Scientist: The starting design is an antibody Fv against an HTH hxlR-type domain-containing protein from Sphingomonadales.

Target: MKTYQPSRSPCPIGRAARVLGDRWVLLILREAFFGAERFEDFIEPLGINRAALTSRLAILQEAGLMVREPPEGKRARYMLTERAKALTPMYREMADWGAQHLFGEDEAPTDWATKVS

Starting design: VH: EVQLLESGGGLVQPGGSLRLSCAASGFPIKNSELSWVRQAPGKGLEWVSSIIVIINVTYYADSVKGRFTISRDNSKNTLYLQMNSLRAEDTAVYYCARLLSLLVERKFKEDVWGQGTTVTVSS VL: QAVLTQPASLSASPGASASLTCTLRSGINVPNKFIYWYQQKPGSPPQYLLRYGFESTKQQGSGVPSRFSGSKDASANAGILLISGLQSEDEADYYCMIWLSSDVVFGGGTKLTVL

The predicted pose of the binder on its target:
């Protein structure tokens, strides 16, 4: 399992990239903004495998973006922290940018929440 | 059919308080981002507040911060706006709305606006 | 300085076209924003017309005639609502709107008169 190690860069973007520079971290947070909390809630919408999800949930906890409730045991919920909720304006800007620049002539961004690939 | 219905408007003196309600039908509010938008007589639209309901993340226009509180009751499928320390400039029709955005869940494919409720702040 | 600036009024003849502008404040670039457009008639709530990013990302509101269209003028840092084949029922107030981070910002509105 990959351990999160914070960046010491004086660049704020560099520090953010150490945490957010993984597409699964970004997409897990997106699902959580709209109510995903249990491990199984993330699997089907993302098409992420269980090992990848386990490692990213660990990173999100170590980075202070999620808290596992209860901290130990089975059937935990992965809850967004206030630090994570502060990312919602950035996600809106990211969605706008992606919709403006990453869609082809025959594509439309009408259902972003249901399509990962 | 999807609807929003505001209530709780009325005449209130400056410094008073009022609580607006917005009852939603035809969709669960918990999966929504909902907003209050107001319109003073003869004036344009002014956004007041929004909430990303499921995670309880709230936003306020600077003109109302510290005085207004947006909240919800998912069991009643209802959004609220608690307005304190009311001023004459808060006089407006208050609309409840589900605005389109790229963060909105797939199943909400169109804007929804209520008919509005009128708040008059006058001595 | 207002975030979105719209002319207060515009007049055009039936059958002609009207071009309604929505200029973004310096520091907010029109290529990076969806511009949302609303129509409001007296005594009614606003009605969503359309949003425009690029032609491939535009979205027309339900039941909104195709004679309503959006575009952008990057040199003027403006969104544009074009209404062609003007009809008397198009006489209304028109608002542009953007999401600015998590704030919603409306323009001041344009009163369109069809004469």
């Amino acid at each position: 399992m990959k351990t999160y190690q914070p960046s010491r860069s004086p660049c704020p973007i560099g520090r953010a990239a150490r945490v957010l520079g993984d597409r699964w971290v970004l997409l897990i947070l997106r699902e959580a903004f709209f109510g995903a909390e249990r491990f199984e809630d993330f699997i089907e919408p993302l098409g992420i495998n269980r090992a990848a999800l386990t490692s990213r949930l660990a990173i999100l906890q170590e980075a202070g973006l999620m808290v596992r409730e209860p901290p130990e045991g089975k059937r935990a919920r992965y809850m967004l922290t206030e630090r994570a909720k502060a990312l919602t304006p950035m996600y809106r800007e990211m969605a706008d940018w992606g919709a403006q620049h990453l869609f082809g002539e025959d594509e439309a961004p009408t259902d972003w929440a249901t399509k990962v690939s | 059919e999807v609807q929003l219905l505001e209530s709780g408007g009325g005449l209130v003196q400056p410094g008073g308080s009022l609580r607006l309600s917005c009852a939603a039908s035809g969709f669960p509010i918990k999966n929504s981002e909902l907003s209050w938008v107001r319109q003073a007589p003869g004036k344009g639209l002014e956004w007041v507040s929004s909430i990303i309901v499921i995670i309880n993340v709230t936003y306020y226009a600077d003109s109302v911060k510290g005085r207004f509180t947006i909240s919800r009751d998912n069991s009643k499928n209802t959004l609220y706006l608690q307005m304190n320390s009311l001023r004459a400039e808060d006089t407006a029709v208050y609309y409840c709305a589900r605005l389109l955005s790229l963060l909105v869940e797939r199943k909400f494919k169109e804007d929804v606006w209520g008919q509005g409720t009128t708040v008059t702040v006058s001595s | 300085q207002a975030v979105l600036t719209q002319p207060a009024s515009l007049s055009a003849s039936p059958g002609a076209s009207a071009s309604l502008t929505c200029t973004l404040r310096s520091g907010i670039n029109v290529p990076n924003k969806f511009i949302y457009w609303y129509q409001q008639k007296p005594g009614s709530p606003p009605q969503y017309l359309l949003r425009y990013g690029f032609e491939s990302t535009k979205q027309q509101g339900s039941g909104v005639p195709s004679r309503f269209s959006g575009s952008k003028d990057a040199s003027a840092n403006a969104g544009i609502l074009l209404i062609s084949g003007l009809q008397s029922e198009d006489e209304a107030d028109y608002y542009c709107m953007i999401w600015l981070s998590s704030d919603v910002v409306f323009g001041g509105g344009t009163k369109l008169t069809v004469l």

How does it sit?

Colleague: Every structure and outcome here is computed, not measured. Numbering runs sequentially along each chain. CDR-H2 lies against target F33 to G35, K85 and T88. Target R92 forms a salt bridge with heavy E33 and is flanked by heavy L103 and light W99. The light chain also reaches target E93, A99, Q100 and the loop beyond.

Scientist: The first candidate is light F54->T, in CDR-L2, where the phenylalanine rests on target Q100. What happens?

Colleague: Predicted affinity increases, and this becomes the working design. Threonine still meets target Q100. Light K33 adds a salt bridge to target D96, light F34 trades target Q100 for W112, and light S56 leaves target E105 to hydrogen-bond with the G104 backbone. A smaller side chain may let the neighbouring loops settle.

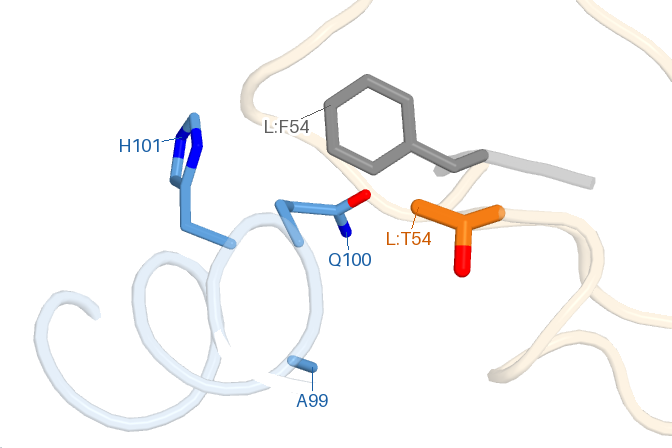
Light F54->T beside target A99, Q100 and H101, with the old side chain gray, the new one orange and target residues blue. Throughout, dashed lines are the polar contacts of just the one model drawn; the discussion ignores those that don't recur across predictions.

Scientist: What about heavy I55->V? This CDR-H2 isoleucine lies against target F33 and L80, with a backbone hydrogen bond to K85.

Colleague: It underperforms in silico, so isoleucine stays. Valine keeps the backbone bond and leans on target K85, but loses F33 and L80. It is probably too short for that hydrophobic patch.

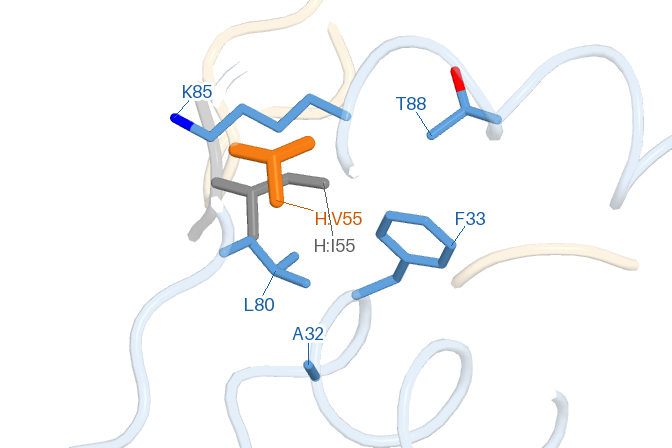
Heavy I55->V among target F33, L80 and K85.

Scientist: Suppose that isoleucine takes the edit heavy I55->Q, together with light K33->N, whose lysine pairs with target E93 and D96.

Colleague: The modelled interaction gets much weaker, and neither is kept. Glutamine preserves the isoleucine's contacts and adds a hydrogen bond to the target A32 backbone. Asparagine makes a backbone hydrogen bond with target Q100, but the salt bridges vanish. Lost charge pairing or a polar group on a hydrophobic patch could each be responsible.

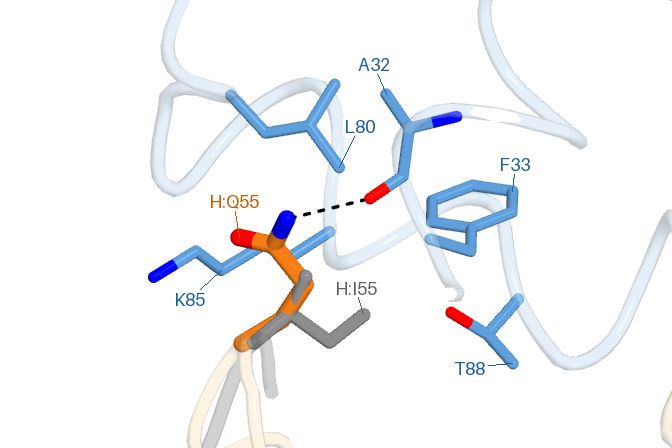
Heavy I55->Q with target A32, F33, L80 and K85.

Scientist: And heavy E33->Y with light T57->K? The glutamate pairs with target R92, while the threonine touches target A99, F103 and P109.

Colleague: Predicted affinity decreases sharply, so the working design stands. Tyrosine lies against target R92 without balancing its charge, and heavy L103 loses that arginine. Lysine gives up target A99 and bonds to the G104 backbone. The missing salt bridge is a plausible cause, though the edits are not separated.

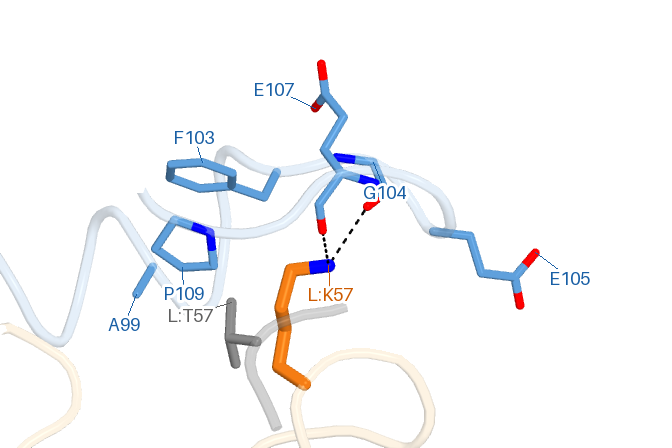
Light T57->K near target A99, F103, G104 and P109.

Scientist: Heavy V57 sits against target K85. How does heavy V57->K fare?

Colleague: It is far less likely to bind, by the model, and valine remains. The lysine cannot be placed reliably, so contacts offer no explanation. Repulsion from target K85 is only a guess.

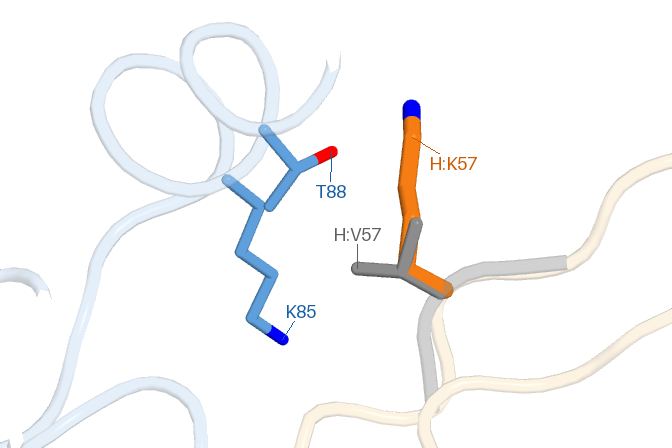
Heavy V57->K beside target K85 and T88.

Scientist: In CDR-H3, heavy L102 nestles against target A95, D96 and W112. What does heavy L102->E do?

Colleague: It is predicted to impair binding and is dropped. Glutamate only grazes those residues, and light F34 loses target W112. The site seems to suit a nonpolar side chain, and an acid may also be repelled by target D96.

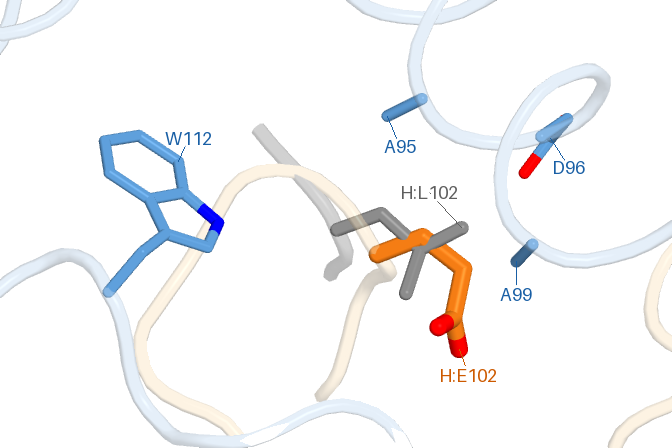
Heavy L102->E with target A95, D96, A99 and W112.

Scientist: Next is heavy I54->P. In the working design, that isoleucine touches target G35.

Colleague: This candidate outperforms in silico and becomes the working design. Proline rests on target F34, heavy I55 adds packing against target K85, and light S102 now touches and hydrogen-bonds to target R92. Proline restricts the backbone, which may hold CDR-H2 in a shape that fits.

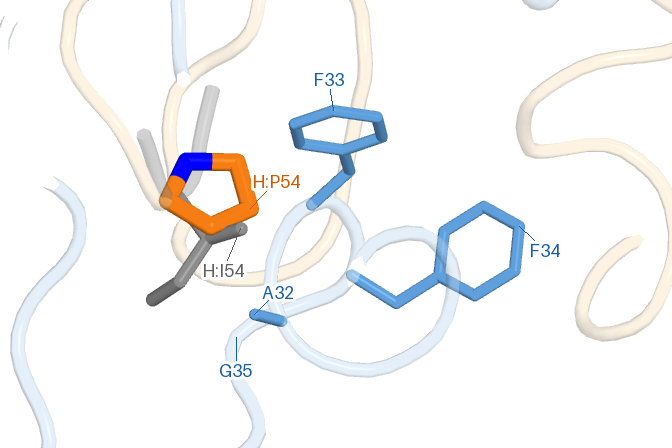
Heavy I54->P alongside target F33, F34 and G35.

Scientist: What if light S102->Y replaces that serine on target R92?

Colleague: Predicted affinity is about the same, so serine stays. Tyrosine lies on target P89 instead of R92, and light S101 also picks up target P89. The new packing may roughly offset the lost hydrogen bond.

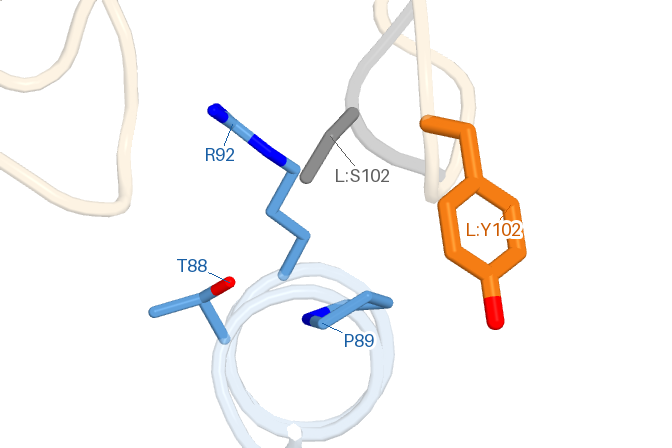
Light S102->Y near target T88, P89 and R92.

Scientist: Consider heavy E105->Y with heavy R106->S. The glutamate skims target W112. The arginine pairs with target E31 and touches A113, but lies near the target's positive R30.

Colleague: The modelled interaction is essentially unchanged, and neither edit carries forward. Tyrosine settles on target W112, while serine loses the salt bridge and only brushes target D111 and A113. Aromatic packing and relief of charge repulsion might balance that loss.

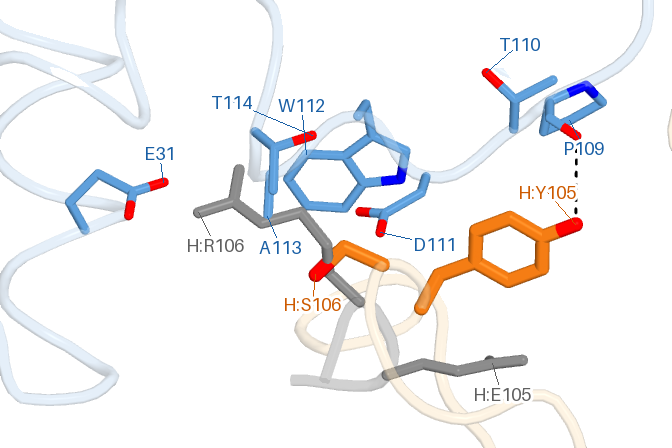
Heavy R106->S and E105->Y with target E31, D111, W112 and A113.

Scientist: How about heavy Y59->H plus light G53->K? The tyrosine hydrogen-bonds to target T88, and the glycine hardly reaches target Q100.

Colleague: The pair underperforms badly in silico and is set aside. Histidine finds no lasting contact. Lysine bonds to the target D96 backbone and lies on Q100, while light T54 loses its hold there. Either the lost bond to target T88 or crowding in CDR-L2 could matter.

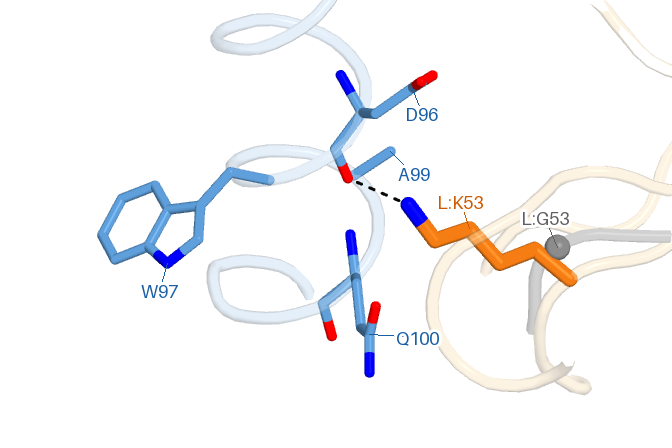
Light G53->K beside target D96, A99 and Q100.

Scientist: Then heavy V104->M plus light P31->G? The valine rests on target F34, and the proline just skims target Q100.

Colleague: Together they are predicted to improve binding, and both enter the working design. Methionine spans target F33 and F34, while glycine remains marginal at Q100. Heavy N31 gains a hydrogen bond to the target F34 backbone, and heavy L103 reaches target T88, though light-chain bonds to target H101 and E93 go. Fuller coverage of the aromatic patch is a reasonable explanation, but glycine's flexibility may contribute too.

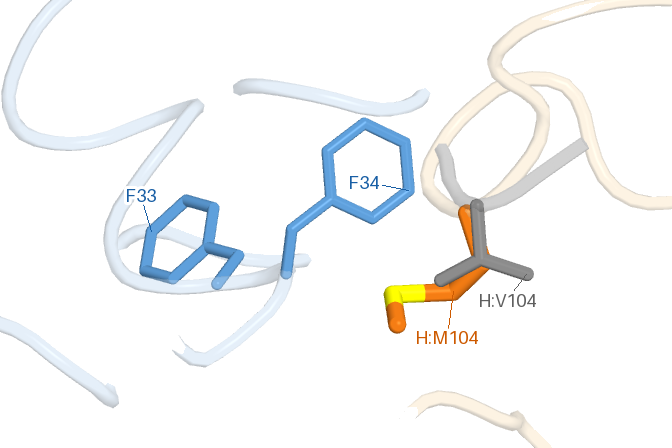
Heavy V104->M against target F33 and F34.

Scientist: Heavy P54 also sits on target F34. What follows from heavy P54->L?

Colleague: Predicted affinity decreases steeply, so proline is retained. Leucine touches target F34 and G35, but heavy M104 loses target F33, and the recent heavy N31 and L103 contacts disappear. Since proline also fares better than isoleucine here, backbone shape probably matters more than hydrophobic bulk.

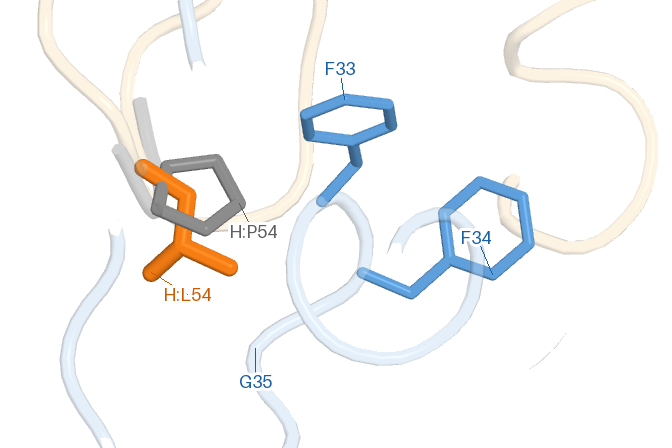
Heavy P54->L alongside target F33, F34 and G35.

Scientist: Heavy E105 makes only glancing contact with target R30, F34, W112 and A113. What about heavy E105->A?

Colleague: The modelled interaction gets weaker, and glutamate stays. Alanine touches target W112, but the same heavy N31, L103 and M104 contacts are lost. The glutamate's own contacts hardly explain this. It may support the loop's position indirectly, although the earlier paired candidate tolerates tyrosine here.

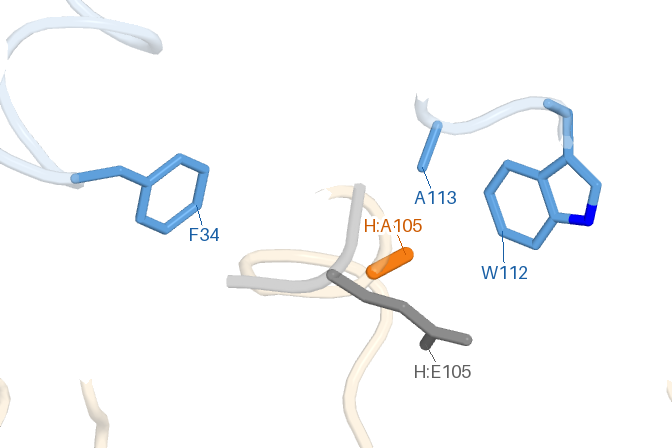
Heavy E105->A near target F34, W112 and A113.

Scientist: And heavy R106->Y? The arginine now has its salt bridge to target E31 and lies against F34 and A113.

Colleague: By the model, that is less likely to bind, so arginine remains. Tyrosine merely brushes target W112 and A113, and those heavy N31, L103 and M104 contacts go again. Losing the salt bridge and packing probably costs something, although the level result with serine, alongside heavy E105->Y, suggests that context matters.

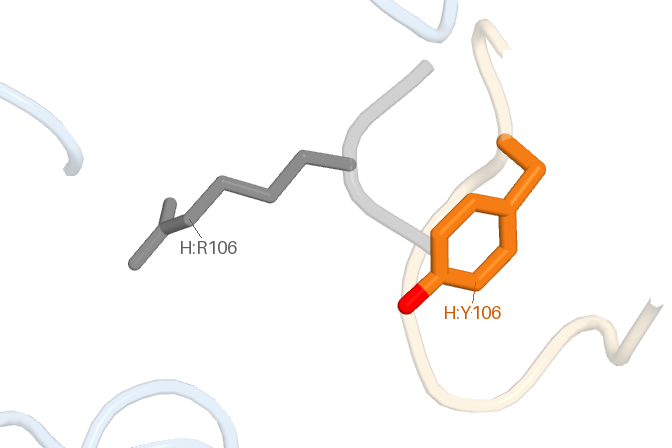
Heavy R106->Y, with the old binder laid onto the new pose and no target residue close enough to draw.

Scientist: What does heavy V57->D do, where the valine leans on target K85?

Colleague: It is predicted to impair binding severely and is not kept. Aspartate hydrogen-bonds to target T88 but gives up K85, forming no salt bridge, and heavy L103 loses target T88. Since both charges fare poorly here, the position likely favors nonpolar packing against the lysine's hydrocarbon stem.

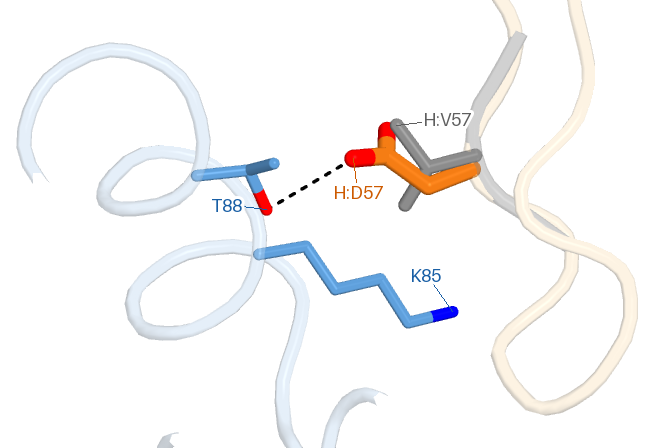
Heavy V57->D beside target K85 and T88.

Scientist: Which design comes out best overall?

Colleague: The one carrying light F54->T, heavy I54->P, heavy V104->M and light P31->G. It far outperforms the start in silico, and its interface is predicted with confidence.

Final design: VH: EVQLLESGGGLVQPGGSLRLSCAASGFPIKNSELSWVRQAPGKGLEWVSSIIVPINVTYYADSVKGRFTISRDNSKNTLYLQMNSLRAEDTAVYYCARLLSLLMERKFKEDVWGQGTTVTVSS VL: QAVLTQPASLSASPGASASLTCTLRSGINVGNKFIYWYQQKPGSPPQYLLRYGTESTKQQGSGVPSRFSGSKDASANAGILLISGLQSEDEADYYCMIWLSSDVVFGGGTKLTVL

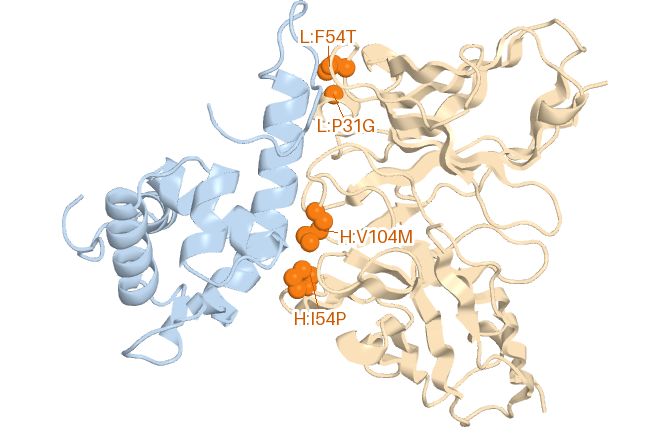
The whole final complex, with the target pale blue, the binder pale orange and side chains that differ from the start as orange spheres.

Scientist: So what does this target want from a binder?

Colleague: The predictions favor nonpolar cover for target F33, F34 and L80, through proline at heavy 54, isoleucine at heavy 55 and methionine at heavy 104, the last seen only together with light G31. They also favor valine at heavy 57 against target K85, leucine at heavy 102 against target A95 and W112, and compact threonine over phenylalanine at light 54.

Around that packing, the favored design matches charges: heavy E33 with target R92, light K33 with target E93 and D96, and heavy R106 with target E31. Heavy Y59 supplies a hydrogen bond to target T88. The cases for heavy E33, heavy Y59 and light K33 rest on paired edits, so they are less certain.

The predictions argue against charge at heavy 57, an acid at heavy 102, shortening heavy 55, leucine at heavy 54 and alanine at heavy 105. They also discourage trading established packing or salt bridges for a new hydrogen bond.